Reshaping a minibinder against a PTS sugar transporter subunit

The surface this binder covers is mostly helical, with a few loop residues alongside, and mixes hydrophobic side chains with small polar ones and a pair of lysines. It belongs to PTS sugar transporter subunit IIB from Erysipelotrichaceae. The binder is an 83-residue miniprotein that meets it with its second and third helices.

Target sequence: MNVLLVCSGGVSASIFMKKLKQMAEEKKIKFQLKACSLSSVTNTDILLLSPQVAYAKRQLQVYVEDEAHLIQINNFDYASLNTNNVLNEIMNIYTKDMGCK

Starting binder: SVKEFIKFLRRLAKEASSEDARRLLYLQVGVAEEFEKDPEKDREDTKDKIIVNTEVIADNLGSSEMRQELARRAAEFIREVFN

This is the structural model for those sequences.
């Protein structure tokens, strides 16, 4: 399962990615997690949008099979590093739409 | 200087026009207050939260002057406290 974080770059995205990878390791969840800029987005199973790129949500829907596979991370979860909440959203999609495949 | 950072954040929250910016500023106040109570607890996590929340606040501030002052004060606080 491929998960792609679209972000504006910077230290915040690196920190969020680090924390998300750590949480996934703690829960023993295996997926491939990468970050990219808005101009470098490619097709993926799940697309995460940082708050800074939320304005592009509609244009980014073409990179996922289902618009429900696009997760917009709200300001408060991103700022508080609530990676557990984000990971739970990813796993809900996986178990609903991908786990039977 | 933790007290000075907290005073600055509370002042900025009163001046912020965006509800999201105000709520994020009070979130940052909470992080700083917990640090003040126990400076050795989860220092790296606290540092990370301050860094990320500062950037999110800046994106929700309409004033370039407020964004610049926030960036300066947050950088000064991180340097003084975590370095």
């Amino acid at each position: 399962m491929n998960v792609l974080l679209v972000c504006s770059g910077g230290v915040s995205a690196s920190i969020f990615m680090k924390k998300l990878k750590q949480m996934a390791e703690e829960k023993k969840i295996k997926f491939q997690l990468k970050a990219c800029s808005l101009s470098s987005v490619t097709n993926t199973d799940i697309l995460l949008l940082s708050p800074q790129v939320a304005y592009a949500k509609r244009q980014l829907q073409v990179y996922v099979e289902d618009e429900a596979h696009l997760i917009q991370i709200n300001n408060f979860d991103y700022a508080s590093l609530n990676t557990n909440n984000v990971l739970n959203e990813i796993m809900n999609i996986y178990t609903k739409d991908m786990g039977c495949k | 200087s933790v007290k000075e950072f907290i005073k600055f954040l509370r002042r900025l929250a009163k001046e912020a026009s965006s509800e999201d910016a105000r709520r994020l500023l009070y979130l940052q106040v909470g992080v700083a207050e917990e640090f003040e109570k126990d400076p050795e607890k989860d220092r790296e996590d606290t540092k990370d939260k301050i860094i990320v929340n500062t950037e999110v606040i800046a994106d929700n501030l309409g004033s370039s002057e407020m964004r610049q002052e926030l960036a300066r004060r947050a950088a000064e606080f991180i340097r003084e406290v975590f370095n």

All the structures here are computed, and every outcome is a rating of a modelled interface, not a measurement. Each mutant carries one or more swaps in the binder and is compared with the incumbent, the best design so far.

1. What does I51M do, replacing a branched hydrophobic side chain in helix 3 with a flexible one? Prediction: the swap is harmless but brings no gain, so the starting design remains the incumbent. Methionine rests against the target's Ile15 just as isoleucine does, which suggests that either greasy shape can serve this contact.

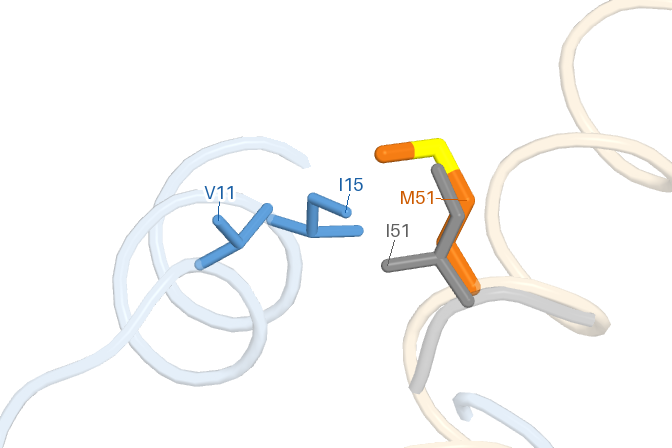
The I51M swap near target Val11 and Ile15, with the old side chain gray, the new one orange and target residues blue. Only one of the repeated predictions is pictured each time, with dashes for its possible hydrogen bonds; a bond that most other predictions lack is treated as absent in the text.

2. How does D20V fare, trading an acid in helix 2 for a small hydrophobic residue? Prediction: binding is stronger in the model, and this mutant becomes the incumbent. The binder's Asp20 lies against target Phe76, whereas valine only grazes target Asn75. Added packing cannot explain the gain, but removing a charge from beside an aromatic ring may help.

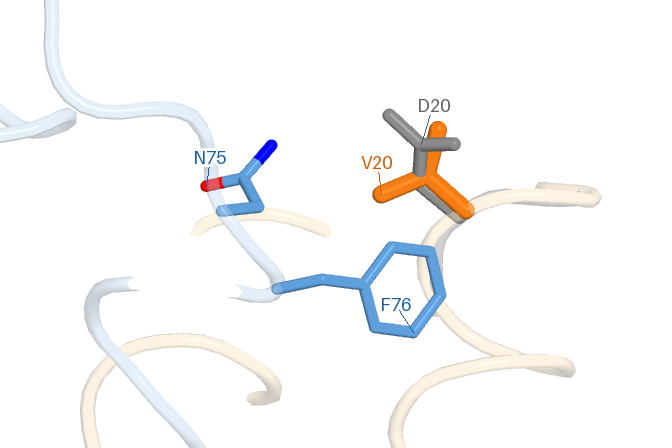
The D20V swap with target Asn75 and Phe76.

3. Further along helix 2, what comes of R23H? Prediction: the mutant is inferior by the score and is set aside. Both arginine and histidine lean on the target's Phe76, so the partner is unchanged. Arginine's longer reach and flat, positively charged tip may suit the aromatic ring better.

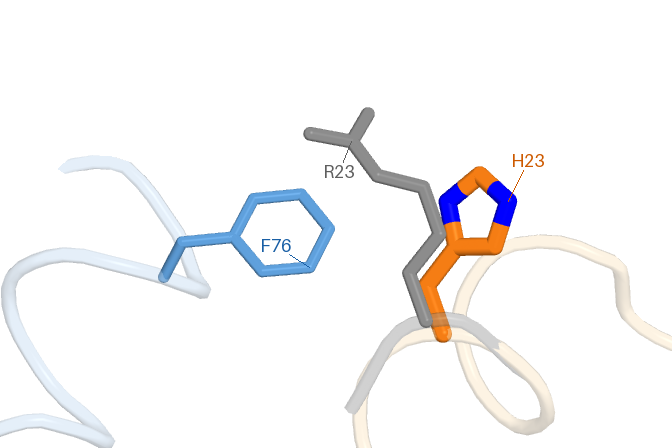
The R23H swap with target Phe76.

4. Does A16V, which enlarges a residue in the loop after helix 1, make a difference? Prediction: computed binding is about the same, and the incumbent stays. Neither alanine nor valine keeps steady contact with the target, so the added bulk has nothing there to grip.

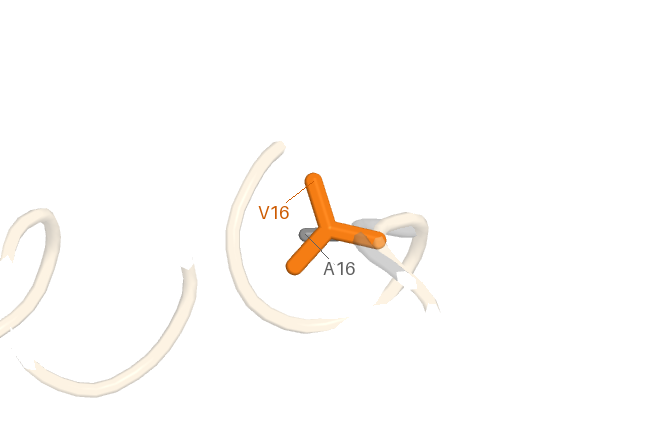
The A16V swap, with no target residue near enough to draw.

5. What follows from K49R, exchanging one positive side chain for another in helix 3? Prediction: the swap is expected to reduce affinity and is dropped. The binder's Lys49 lies along target Ser80 and Leu81, while arginine keeps only Leu81. Since the charge is preserved, the difference probably lies in fit, with lysine's slimmer end settling in more easily.

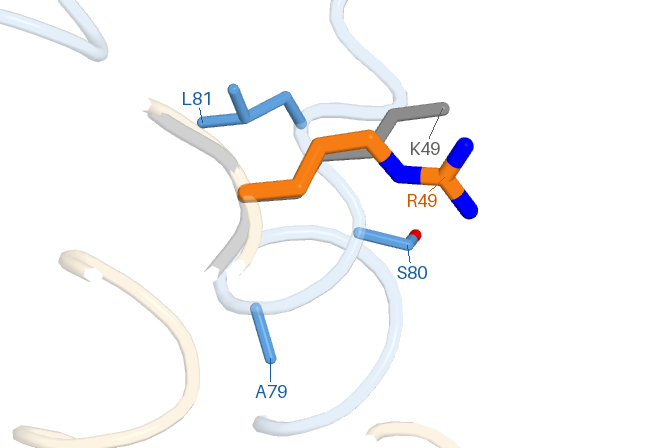
The K49R swap with target Ala79, Ser80 and Leu81.

6. What if helix 3 gives up a positive and a negative charge together, in K49L+E55Q? Prediction: the pair is very harmful in the model and is discarded. In the incumbent, binder Lys49 touches target Ser80 and Leu81, and binder Glu55 hydrogen-bonds to target Ser12. The mutant cannot be placed reliably on the target, so its contacts are unknown, and either swap or both could be responsible.

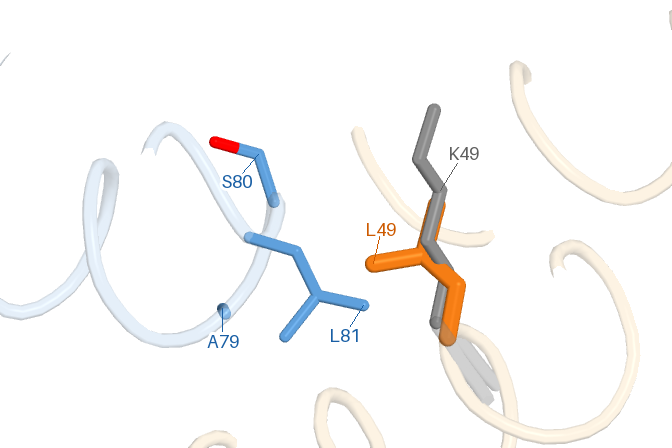
The K49L swap, overlaid on the earlier design's pose, with target Ala79, Ser80 and Leu81.

7. How does helix 3 take two ring-bearing residues, D48Y+N60H? Prediction: computed binding is weaker, and the incumbent holds. The binder's Asp48 forms salt bridges with target Lys18 and Lys19 and packs against Ile15 and Lys19. Tyrosine keeps Ile15 and hydrogen-bonds to Lys18, but cannot pair charges. Binder His60 gains a hydrogen bond to target Asn75, which asparagine only brushes. The lost salt bridges are the likelier cause, though the swaps are not tested separately.

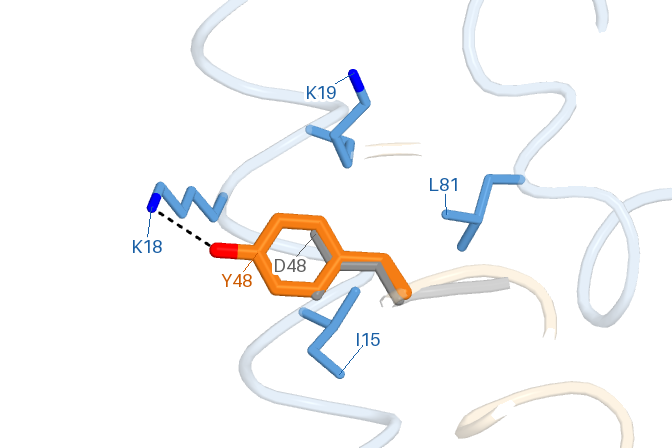
The D48Y swap with target Ile15, Lys18, Lys19 and Leu81.

8. What is the effect of L24K, which puts a charge into helix 2? Prediction: the mutant is far inferior by the score and is rejected. The binder's Leu24 nestles against target Asn75 and Phe76, but with lysine the model finds no convincing arrangement of the complex. A plausible reason is the cost of burying a charge where no acid is in contact to balance it.

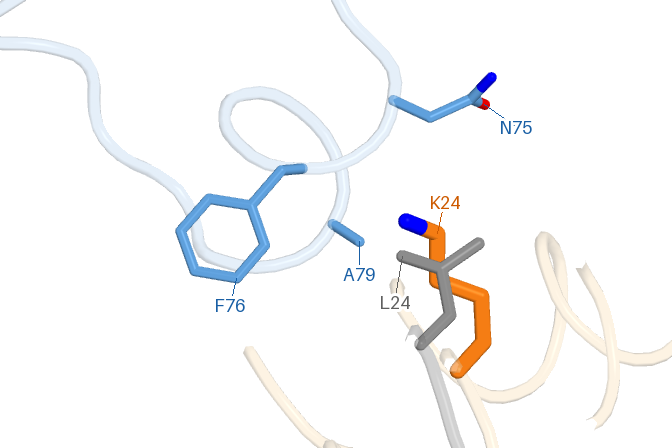
The L24K swap with target Asn75, Phe76 and Ala79.

9. What happens when V56Y brings a large aromatic side chain to helix 3? Prediction: modelled binding is much weaker, leaving the incumbent in place. The binder's Val56 sits among target Asn75, Tyr78 and Ala79, and with tyrosine the binder's placement becomes uncertain. A space that fits valine probably has no room for the ring.

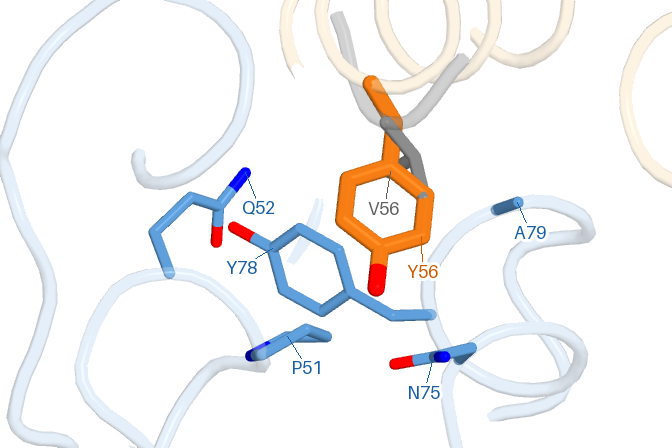
The V56Y swap with target Pro51, Gln52, Asn75, Tyr78 and Ala79.

10. How about a short polar residue in helix 3, with K49S? Prediction: the swap is expected to reduce affinity sharply and is not kept. Serine only skims target Ala79 and Leu81, in place of lysine's packing on Ser80 and Leu81. A new contact between binder Val52 and target Ala79 does not compensate. Taken with K49R, this suggests that lysine offers a useful combination of length and slenderness.

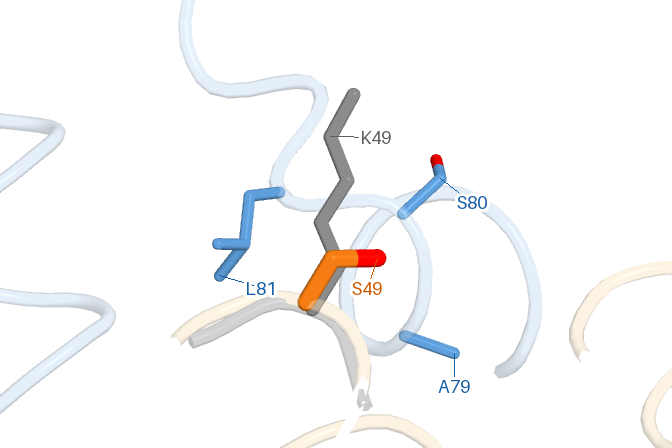
The K49S swap with target Ala79, Ser80 and Leu81.

11. Toward the end of helix 3, what does D59F do by turning an acid into an aromatic? Prediction: binding is stronger in the model, making this the new incumbent. Aspartate's hydrogen bond to target Gln52 gives way to phenylalanine packing on the same residue. Binder Glu55 also gains hydrogen bonds to the backbone of target Val11 and Ser12, and binder Asn60 bonds to target Asn75. The ring may seat the helix better, so that giving up a polar contact improves its neighbours.

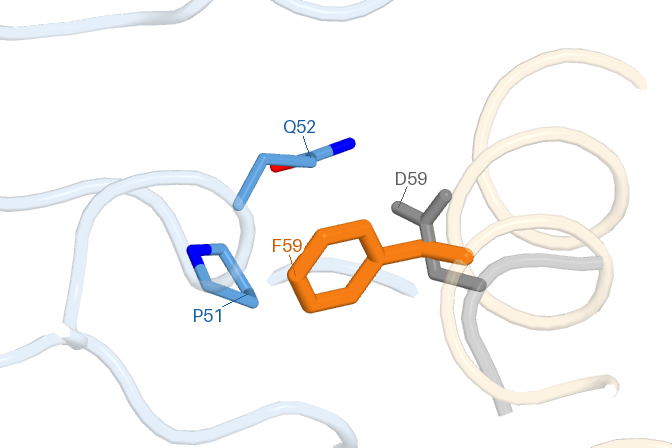
The D59F swap with target Pro51 and Gln52.

12. What comes of the largest side chain in helix 2, with L24W? Prediction: the swap is very harmful to computed binding, and the incumbent stands. Tryptophan reaches target Pro51, Asn75 and Ala79 but abandons leucine's contact with Phe76. Binder Arg23 loses Phe76 too, and binder Val20 and Val56 come off Asn75, although binder Glu55 picks up target Gly10 and Val11. The bulky ring appears to lever the surrounding residues out of position.

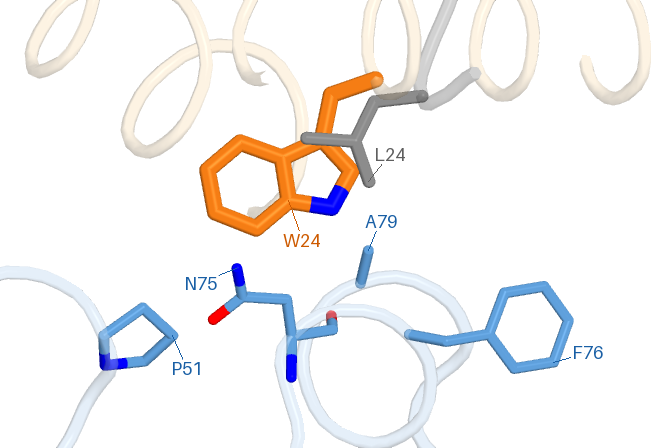
The L24W swap with target Pro51, Asn75, Phe76 and Ala79.

13. How much does one extra carbon matter in helix 3, with V52L? Prediction: the mutant is far inferior by the score and goes no further. The binder's Val52 fits among target Ser12, Ile15, Tyr78 and Leu81. Leucine loses Ser12 and adds Phe16 and Ala79. Meanwhile, binder Asp48 loses its packing and salt bridge with target Lys19, and binder Lys49 leaves target Ser80. The longer side chain probably shifts the helix, so touching more residues does not mean fitting better.

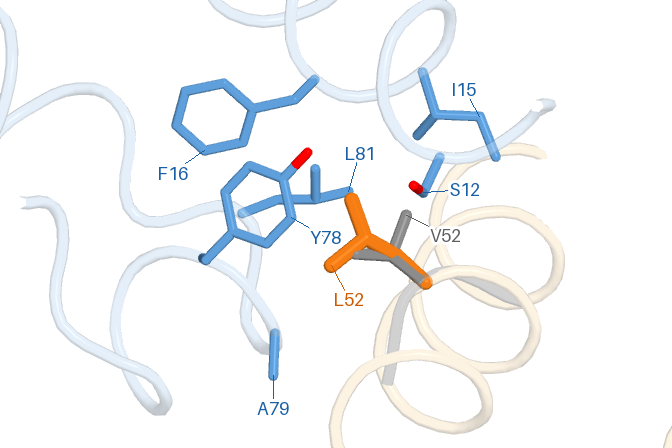
The V52L swap with target Ser12, Ile15, Phe16, Tyr78, Ala79 and Leu81.

14. What results from changing two leucines in helix 2, L25A+L27M? Prediction: the pair is expected to enhance affinity, and both swaps join the incumbent. Binder position 25 has no lasting target contact before or after. At position 27, leucine just brushes target Ala79 and Ser80, whereas methionine packs against Phe76 and Ser80, while binder Lys49 lets go of Ser80. Methionine's flexible reach is an appealing explanation, but a contribution from L25A cannot be excluded.

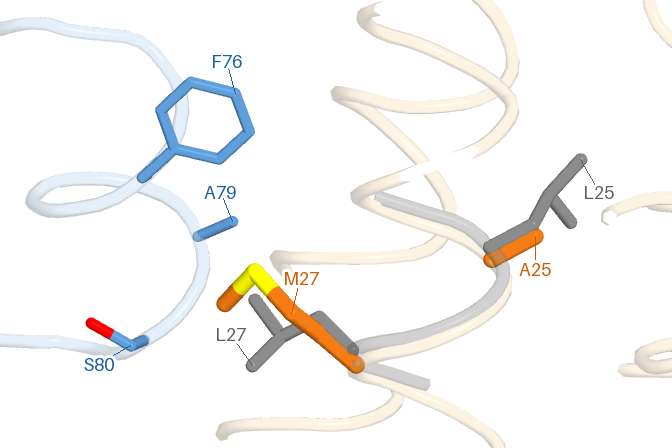
The L27M and L25A swaps with target Phe76, Ala79 and Ser80.

15. What does E15Q+A16V+I57L do, spanning helix 1, the following loop and helix 3? Prediction: the mutant is superior by the score, and all three swaps are carried forward. None of these positions touches the target steadily before or after, and binder Leu24 even loses contact with target Asn75. The contacts therefore leave the gain unexplained. A16V alone made little difference earlier, so the other swaps or the combination may act through the binder's own fold.

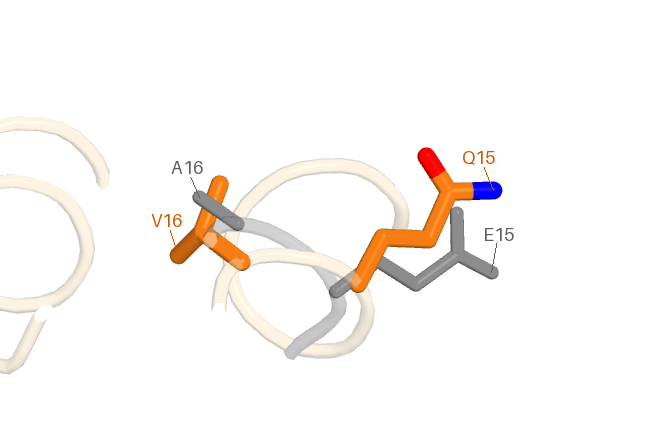
The E15Q and A16V swaps, with no target residue near enough to draw.

16. How does L24N fare, making this helix 2 position polar but uncharged? Prediction: computed binding is weaker, so leucine stays. Asparagine trades packing on target Phe76 for a hydrogen bond to target Asn75, while binder Val56 and Asn60 lose their hold on Asn75. Binder Lys49 gains target Ser80 and binder Glu55 gains target Gly10, without making up the difference. Alongside lysine and tryptophan, this points to a need for a medium-sized hydrophobic residue.

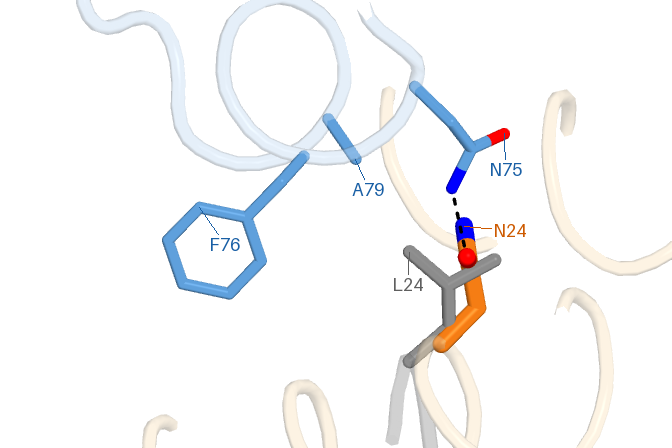
The L24N swap with target Asn75, Phe76 and Ala79.

17. At the end of helix 3, what does the larger side chain of N60Y bring? Prediction: the swap is harmless in the model but no improvement, and the incumbent is unchanged. Tyrosine preserves the hydrogen bond to target Asn75 and adds packing there. Binder Val52, Glu55 and Val56 gain target Ala79, Gly10 and Pro51 respectively, but binder Met27 loses target Ser80 and Val56 loses Asn75. Gains and losses seem to cancel.

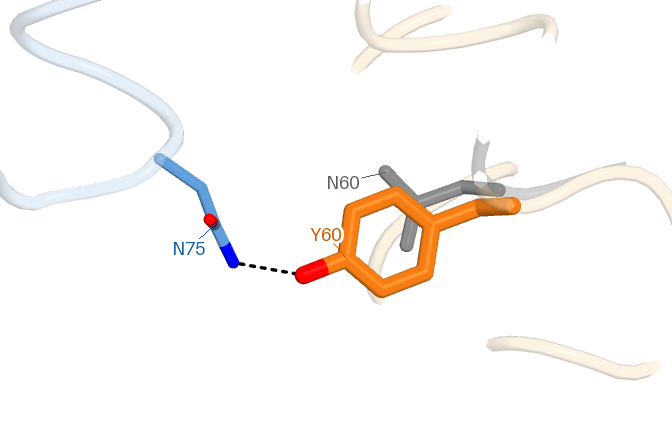
The N60Y swap with target Asn75.

18. What happens to helix 3 under K49R+N53P+F59M? Prediction: the combination is expected to reduce affinity greatly and is discarded. Binder Arg49 keeps target Leu81 and bonds to the Ser80 backbone, binder Pro53 retains asparagine's contact with target Ala79, and binder Met59 adds target Pro51 to Gln52. Binder Met27 and Val52 also reach Ala79. However, hydrogen bonds from binder Glu55 to the target's Val11 backbone and from binder Asn60 to target Asn75 disappear. Proline tends to distort helices and K49R was unfavourable alone, but the blame cannot be divided.

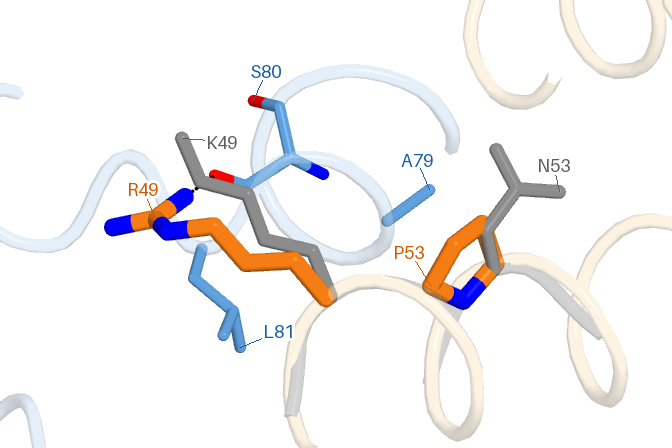
The K49R and N53P swaps with target Ala79, Ser80 and Leu81.

19. And what of V20N+R23K+M27L, all in helix 2? Prediction: modelled binding is weaker, and the incumbent is retained. Binder Asn20 only grazes target Asn75 and Phe76, where valine now packs. Binder Lys23 still meets Phe76 as arginine does, but binder Leu27 touches target Ala79 instead of Phe76 and Ser80. Binder Leu24 regains Asn75. Thinner coverage of Phe76 is a reasonable explanation, though no single swap is isolated.

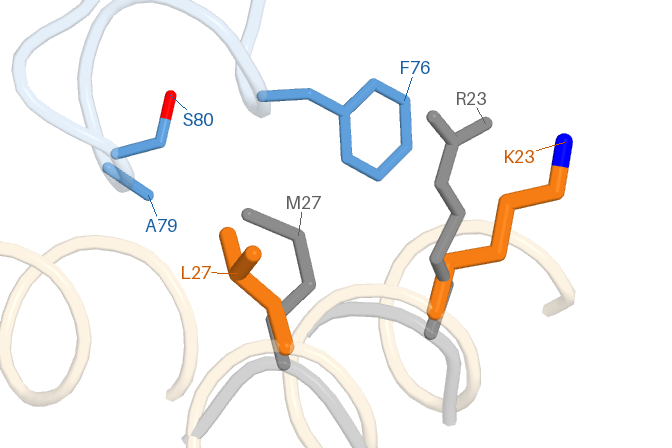
The M27L and R23K swaps with target Phe76, Ala79 and Ser80.

The best design overall is mutant 15, which carries E15Q+A16V+D20V+L25A+L27M+I57L+D59F. It is far superior to the start by the score, and its interface is predicted with confidence.

Final binder: SVKEFIKFLRRLAKQVSSEVARRLAYMQVGVAEEFEKDPEKDREDTKDKIIVNTEVLAFNLGSSEMRQELARRAAEFIREVFN

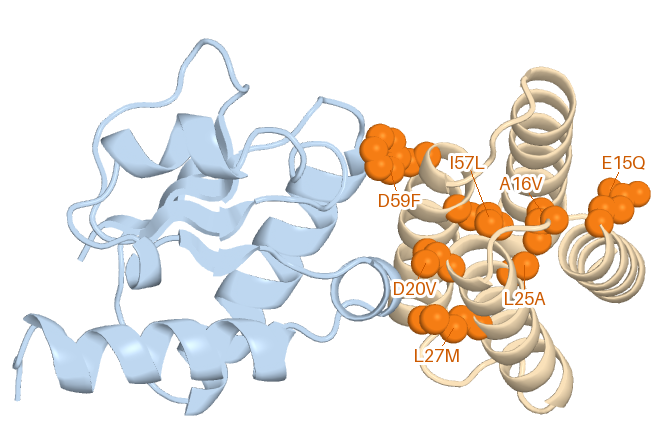
The whole final complex, with the target pale blue, the binder pale orange and side chains that differ from the start shown as orange spheres.

The predictions favor a binder that surrounds the target's Phe76 from helix 2, using a small hydrophobic residue at binder position 20, arginine at 23, leucine at 24 and probably methionine at 27. On helix 3 they favor compact valines at 52 and 56, fitted against the target surface formed by Ser12, Ile15, Asn75, Tyr78, Ala79 and Leu81. Lysine at binder position 49 is preferred beside target Leu81, and phenylalanine at 59 against target Gln52.

The favored design also keeps binder Asp45 and Asp48 facing the target's lysines and binder Glu55 bonded to target Val11 and Ser12, though none of these acids is tested alone. There is some freedom at binder position 51, which accepts methionine, and at 60, where asparagine or tyrosine can bond to target Asn75. The models argue against enlarging binder positions 24, 52 or 56, making 24 polar or charged, and shortening 49. A snug fit that preserves neighbouring contacts appears to matter more here than extra bulk.